Side-chain swaps in a minibinder against LptA

The target was a Streptomyces protein annotated as the lipopolysaccharide transport periplasmic protein LptA; the sequence may represent one domain.

Target sequence: MSNDRQQPLKVESDSEHLDDKKSVATYTGDVVVTQGSLKVTGNTVTITRSADGSVDVITSVGNLAYLESQARADSPEKIKCWGLTIQYQTQKDLYVVTDRTMAETPDGKTHDDEKIVVNLQTMVAVATGGAAPAAPRPRIDSKWAVR

Starting binder, 87 residues: MITYRNFGGREPPPAVEYLIRFVARELAGQDDAEVAADLGRETLSIEITLGRRARTFEMPRRFLTSPEFDAAVDNLRAFVRELVAAR

Modelled complex:
């Protein structure tokens, strides 16, 4: 964790698009981003850089976005996040997880249908309060649901 | 107890791991619960055993990587809650 930002950022994907004017790179198709212990996966990953070239925000969207990293530099313990959208806000030291969220830190597990914020300086994961699920969605074809 | 089948000793895909952890949360308090996940070529099967009764939830594998995932989570929640309520 503490040394991750000093490591090379590596991206594997099916395709990429770079917007130099906006300092945004968008990667699509089975995306895997690594930087030290940090691993981010998803269908589409967008990386925004600050003016000095450092990574500012990594956003993973799709399938189920997933992120893991070491909680501490000298520990095997990990932070793990699942959600439809995960955003690593490097300047704020936050993982922001949105929709179908779950997070694990060394001290606990957090689940929410809307949002979890993980503060990397405190290792505290905070849910949006366990709000009731959105209105029921149409069910998928149930012929596969029960035997 | 959670068992993963047909994964060859590999870690399950993140979406499958999410679903199983989600089921475990919904089964909190059911100390005799056993959950087995089987990811086949076209079908994800989740078998839940409570005491002597076992029931299986199935969904198309493609739902793990598609917009239908959201509805599948809702259906799985209902499935688990019905099993618990039937005890």

The target site was largely a strand surface, with Tyr66, Trp82 and Met102 among charged neighbors, bordered by loops carrying Asn63, Leu64 and Arg100. The binder met it with helices 1 and 2, while its strand 4 ran beside target Trp144 and Ala145. Every binding outcome here is a prediction from a modelled interface, and the structures too were computed, not measured. Each design was made from, and compared with, the parent, meaning the best binder so far. All swaps were in the binder.

Design 1. With p.Glu58Arg in strand 4, the modelled interaction was essentially unchanged. Glu58 had formed backbone hydrogen bonds with target Trp144 and Ala145, whereas arginine made no lasting contact. That pairing seemed dispensable.

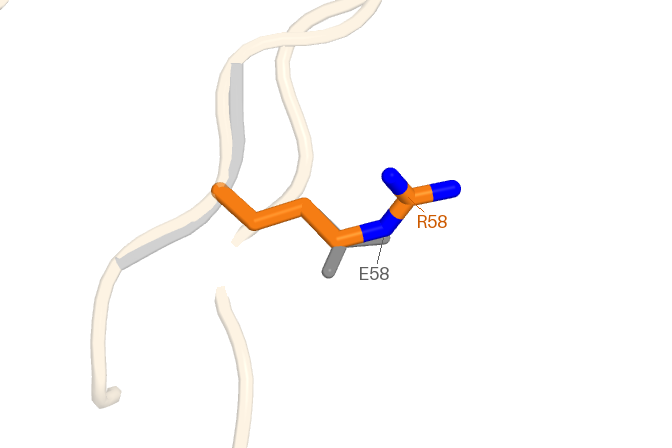
The p.Glu58Arg swap, with no target residue close enough to draw; close-ups show the old side chain gray, the new one orange and target residues blue. Only one of the repeated predictions is pictured each time, with dashes for its possible hydrogen bonds; the text goes by what most predictions agree on, which may be fewer bonds.

Design 2. The helix 2 swap p.Asn75Ser was neutral in the calculation. Asparagine had hydrogen-bonded to and rested against target Arg139. The shorter serine kept neither contact, suggesting that they added little.

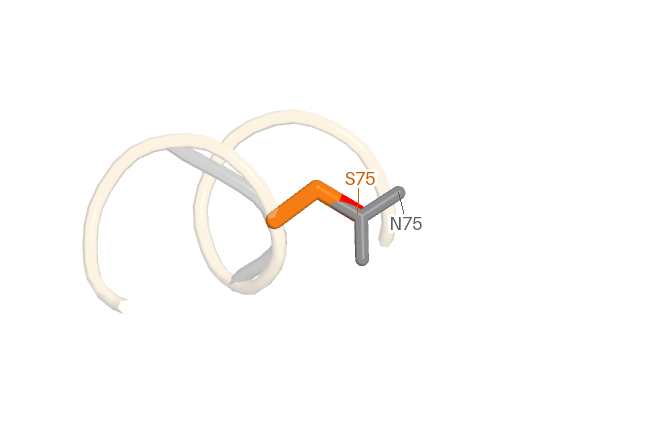
The p.Asn75Ser swap, with no target residue close enough to draw.

Design 3. Also in helix 2, p.Phe69Lys was strongly disfavored by the calculation. Phenylalanine had packed against target Leu64, and with lysine the binder found no reliable placement. A charged group was probably a poor partner for leucine's hydrocarbon side chain.

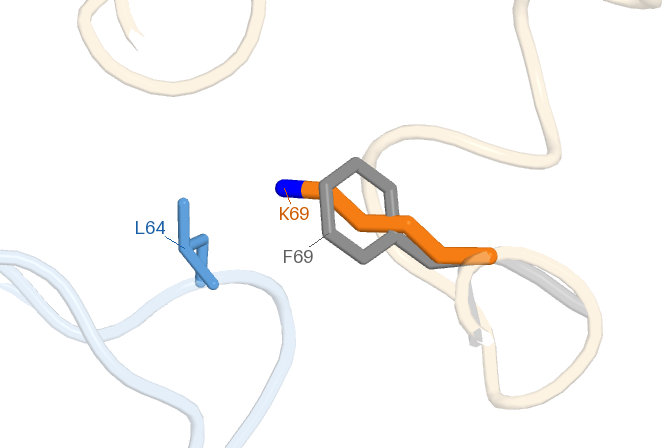
The p.Phe69Lys variant laid onto the parent's pose, with target Leu64.

Design 4. After p.Phe22Asn in helix 1, the modelled interaction got weaker. Phe22 had only grazed target Met102 and His111, yet asparagine left the binding position uncertain. The nonpolar ring may have supported the helix or sheltered the edge of the interface.

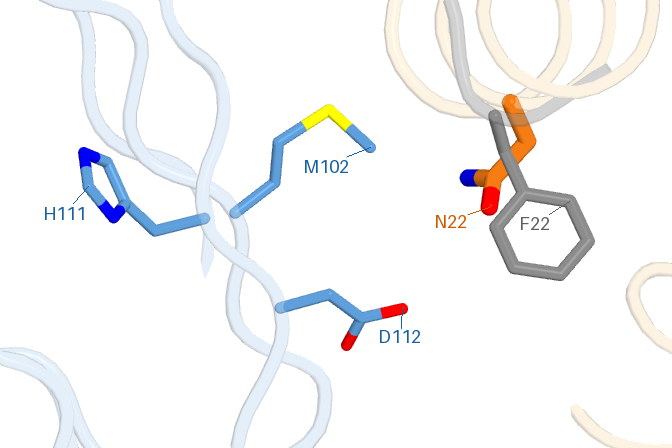
The p.Phe22Asn swap with target Met102, His111 and Asp112.

Design 5. For p.Ala15Val in helix 1, predicted binding stayed level. The larger valine turned a glancing contact with target Leu64 into packing, and binder Ala71 picked up target Ile140. The extra nonpolar contact brought no evident benefit, and the swap was not kept.

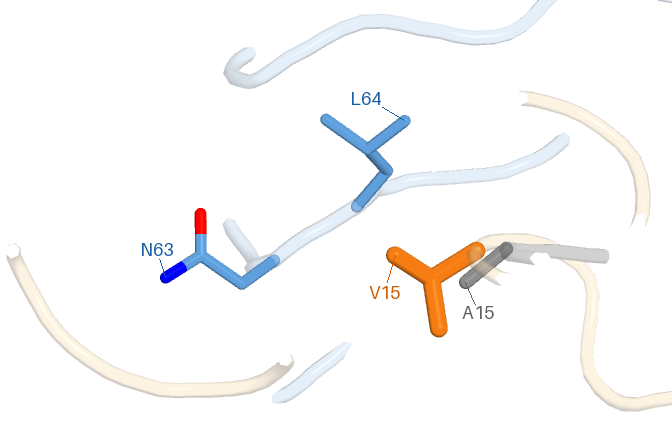
The p.Ala15Val swap with target Asn63 and Leu64.

Design 6. The calculation rated p.Phe22Ile about equal to the parent. Isoleucine settled against target Met102, which phenylalanine had only brushed. As the binder shifted, its Arg25 gained a salt bridge to target Asp112 but stopped packing against His111, and its Arg77 lost a salt bridge to target Asp113. Taken with the asparagine result, this suggested that position 22 needed nonpolar bulk more than a ring.

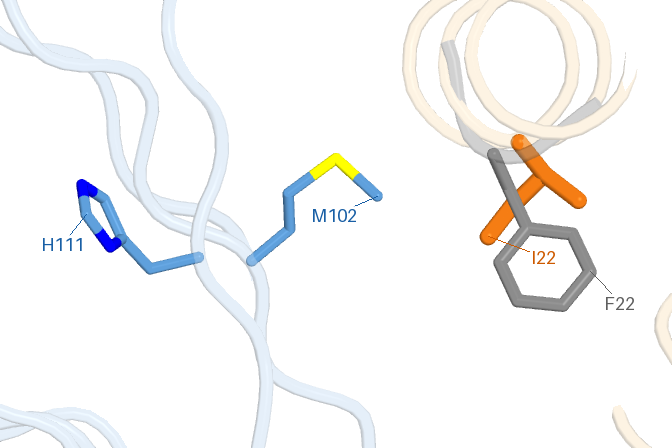
The p.Phe22Ile swap with target Met102 and His111.

Design 7. With p.Tyr18Asp in helix 1, the modelled interaction got much weaker. Tyrosine had lain against target Leu64, Trp82, Arg100 and Met102, and the aspartate variant could not be placed with confidence. A short, charged side chain would likely leave this mostly hydrophobic patch unfilled and be costly to bury.

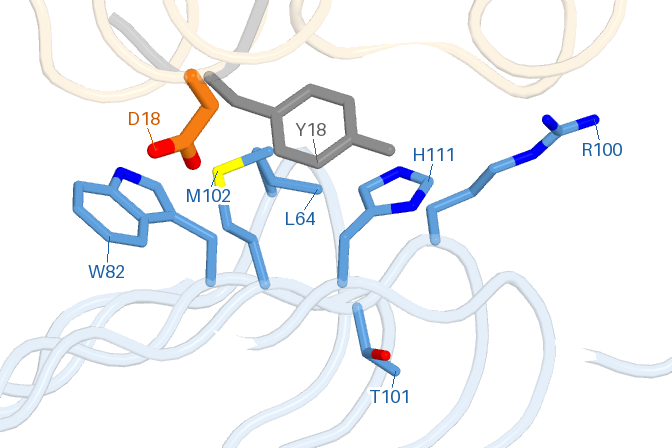
The p.Tyr18Asp variant laid onto the parent's pose, with target Leu64, Trp82, Arg100, Thr101, Met102 and His111.

Design 8. In strand 4, p.Thr56Glu was neither favored nor disfavored by the calculation. Threonine had skimmed target Ala145, Val146 and Arg147; glutamate skimmed Lys143, Trp144 and Ala145. Binder Pro60 also lost its packing against target Trp144, another sign that this strand contributed little.

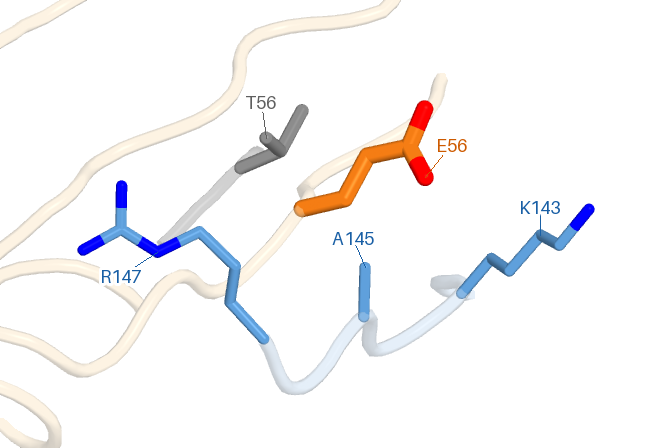
The p.Thr56Glu swap with target Lys143, Ala145 and Arg147.

Design 9. The swap p.Phe69Asp weakened the modelled interaction. The ring that had met target Leu64 was gone, and no dependable binding position emerged. Since both charges fared poorly here, loss of hydrophobic packing was the likely common cause, though it did not explain why lysine cost more.

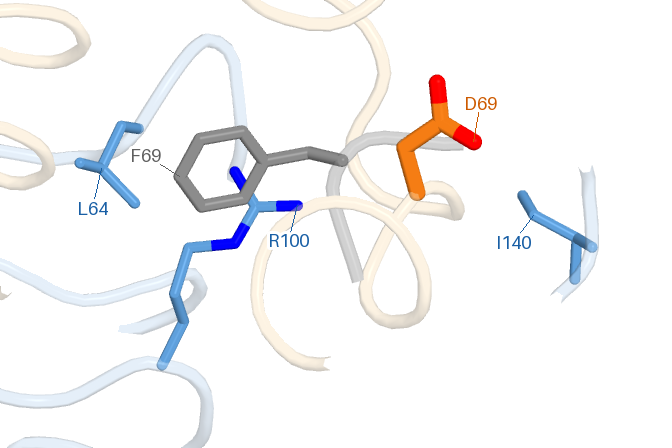
The p.Phe69Asp swap with target Leu64, Arg100 and Ile140.

Design 10. With p.Asp74Glu in helix 2, predicted binding held steady. The longer acid kept the salt bridge to target Arg100, so either length seemed to serve. Binder Arg25 lost its packing against target His111, binder Asp70 its backbone hydrogen bond to target Arg100, and binder Arg77 its salt bridge to target Asp113, all without clear net cost.

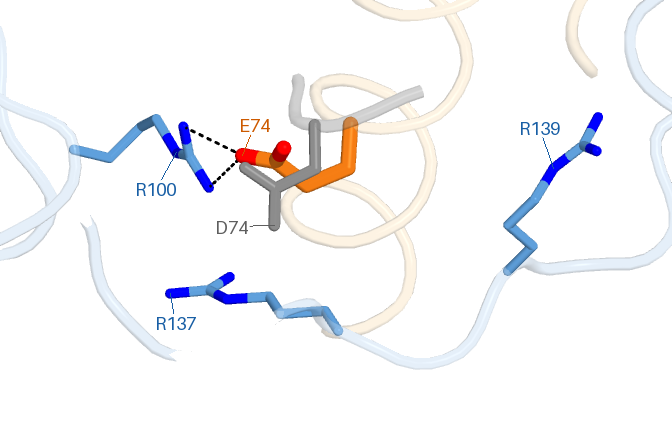
The p.Asp74Glu swap with target Arg100, Arg137 and Arg139.

Design 11. The calculation disfavored p.Glu68Met in helix 2. Binder Glu68 had no persistent contact with the target, yet the methionine variant's placement was doubtful. The contacts did not explain this result.

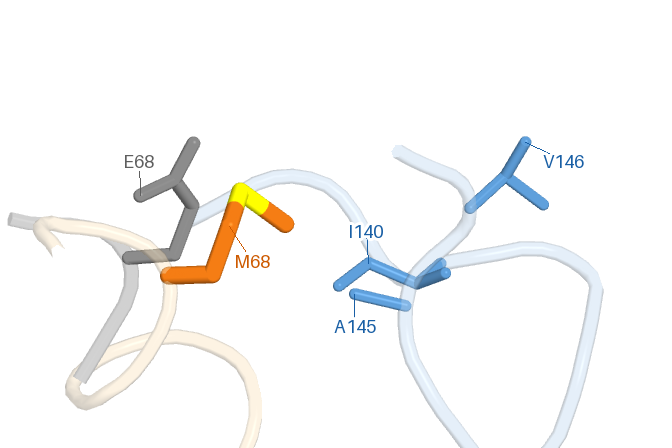
The p.Glu68Met swap with target Ile140, Ala145 and Val146.

Design 12. After p.Asp70Ser in helix 2, the modelled interaction got stronger, and this design became the parent. Aspartate had formed salt bridges with target Arg100 and Arg137 and packed against the latter. Serine kept only the backbone hydrogen bond to Arg100, and binder Pro60 came away from target Trp144. These losses did not explain the gain, although a small neutral residue may cost less to strip of water than an acid.

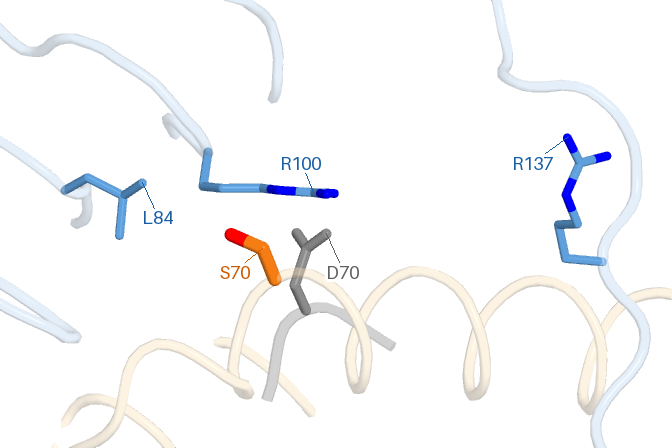
The p.Asp70Ser swap with target Leu84, Arg100 and Arg137.

Design 13. Added to that parent, p.Glu17Met in helix 1 was favored by the calculation and carried forward. Glutamate had made only slight contact with target Trp82 in the parent. Methionine lay against both Tyr66 and Trp82 as the binder repositioned. Its flexible, nonpolar side chain probably suited these aromatic faces better than a carboxylate did.

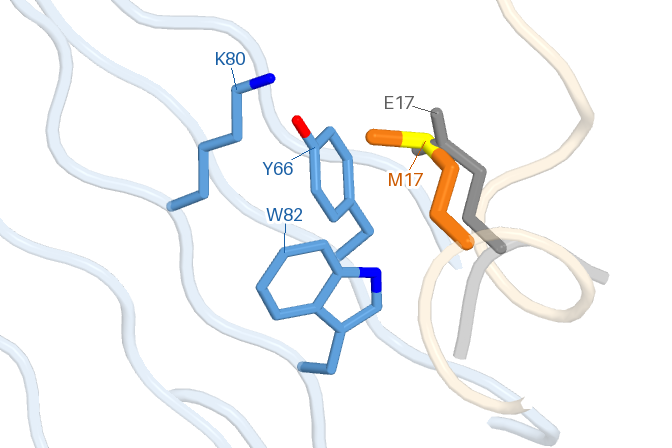
The p.Glu17Met swap with target Tyr66, Lys80 and Trp82.

Design 14. The loop swap p.Thr65Gly strengthened the modelled interaction, giving a new parent. Threonine had merely brushed target Asn43 and Asn63. In a shifted pose, the glycine backbone hydrogen-bonded to Asn43 and to the backbone of Asn63. Removing the branched side chain plausibly let the loop approach closely enough to form these bonds.

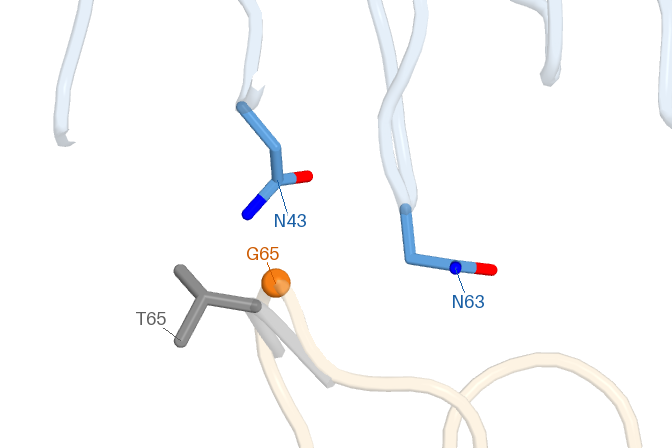
The p.Thr65Gly swap with target Asn43 and Asn63, the old binder laid onto the new pose.

Design 15. With p.Tyr4Gln in strand 1, the modelled interaction was about the same. Tyrosine had no consistent target contact, while glutamine reached target Ile140 as the binder moved. The new contact apparently added little, and the parent was retained.

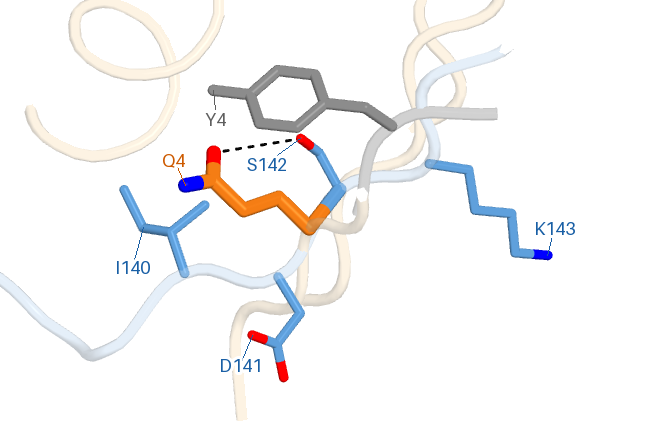
The p.Tyr4Gln swap with target Ile140, Asp141, Ser142 and Lys143, the old binder laid onto the new pose.

Design 16. Near the start of helix 2, p.Pro67Gly made the modelled interaction weaker. Both residues only grazed target Asn63, so direct contacts gave no explanation. The pose did move, and proline's rigidity may have helped hold the preceding loop in place.

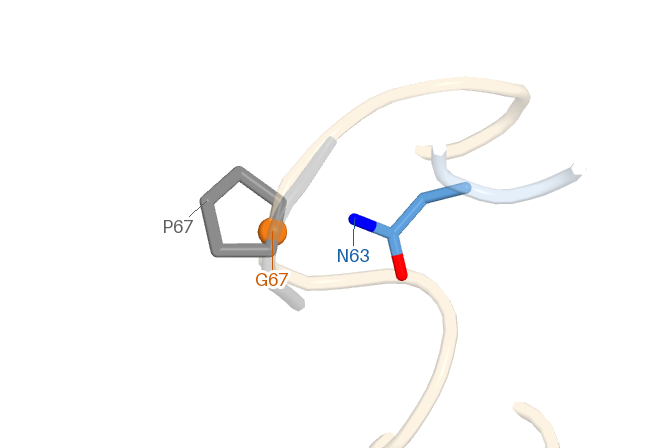
The p.Pro67Gly swap with target Asn63.

Design 17. The calculation strongly disfavored p.Pro14Asp in helix 1. Aspartate kept proline's packing against target Tyr66 and backbone hydrogen bond to Trp82, and added a hydrogen bond to Thr41. However, the binder shifted: its Met17 left target Trp82, and its Glu11 lost a salt bridge to target Lys80 while also escaping the like charge of target Glu68. Proline's compact, nonpolar ring may have been needed to seat the helix.

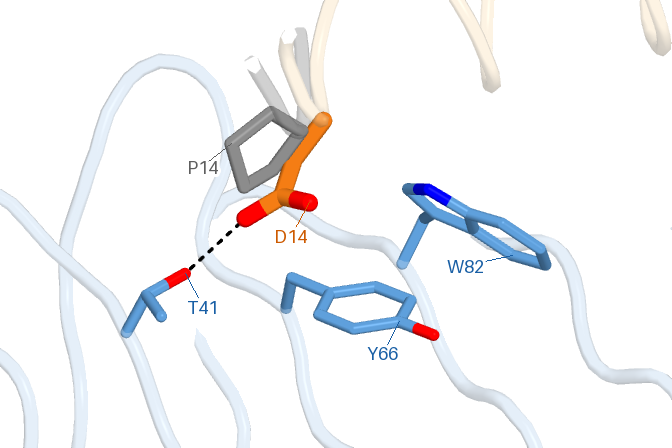
The p.Pro14Asp swap with target Thr41, Tyr66 and Trp82.

The best binder overall was design 14, carrying p.Glu17Met + p.Thr65Gly + p.Asp70Ser. Its interface was modelled with confidence, and its predicted interaction was much stronger than that of the starting binder.

Final sequence: MITYRNFGGREPPPAVMYLIRFVARELAGQDDAEVAADLGRETLSIEITLGRRARTFEMPRRFLGSPEFSAAVDNLRAFVRELVAAR

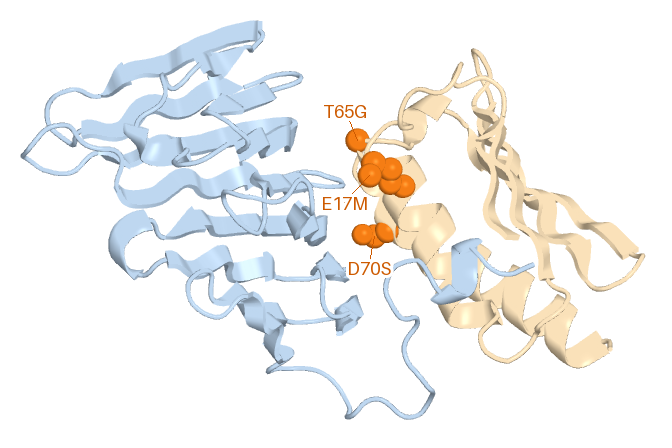
The final complex, with the target pale blue, the binder pale orange and side chains that differ from the start as orange spheres.

The predictions favored a binder that covered the target's Leu64, Tyr66, Trp82 and Met102 with aromatic and nonpolar side chains: Pro14, Met17, Tyr18 and Phe69, supported by a bulky hydrophobe at position 22. Around this core they favored glycine at binder position 65, whose backbone met target Asn43 and Asn63, proline at 67, and serine over aspartate at 70. Either acid at binder position 74 paired with target Arg100. Binder Arg21 formed a salt bridge with target Glu104, but its importance was untested.

The swaps to avoid, by these predictions, were charged residues at binder positions 14, 18 and 69, asparagine at 22, glycine at 67 and methionine at 68. Changes tried in the binder's strands made little difference, and gaining a hydrogen bond or salt bridge did not by itself ensure stronger predicted binding.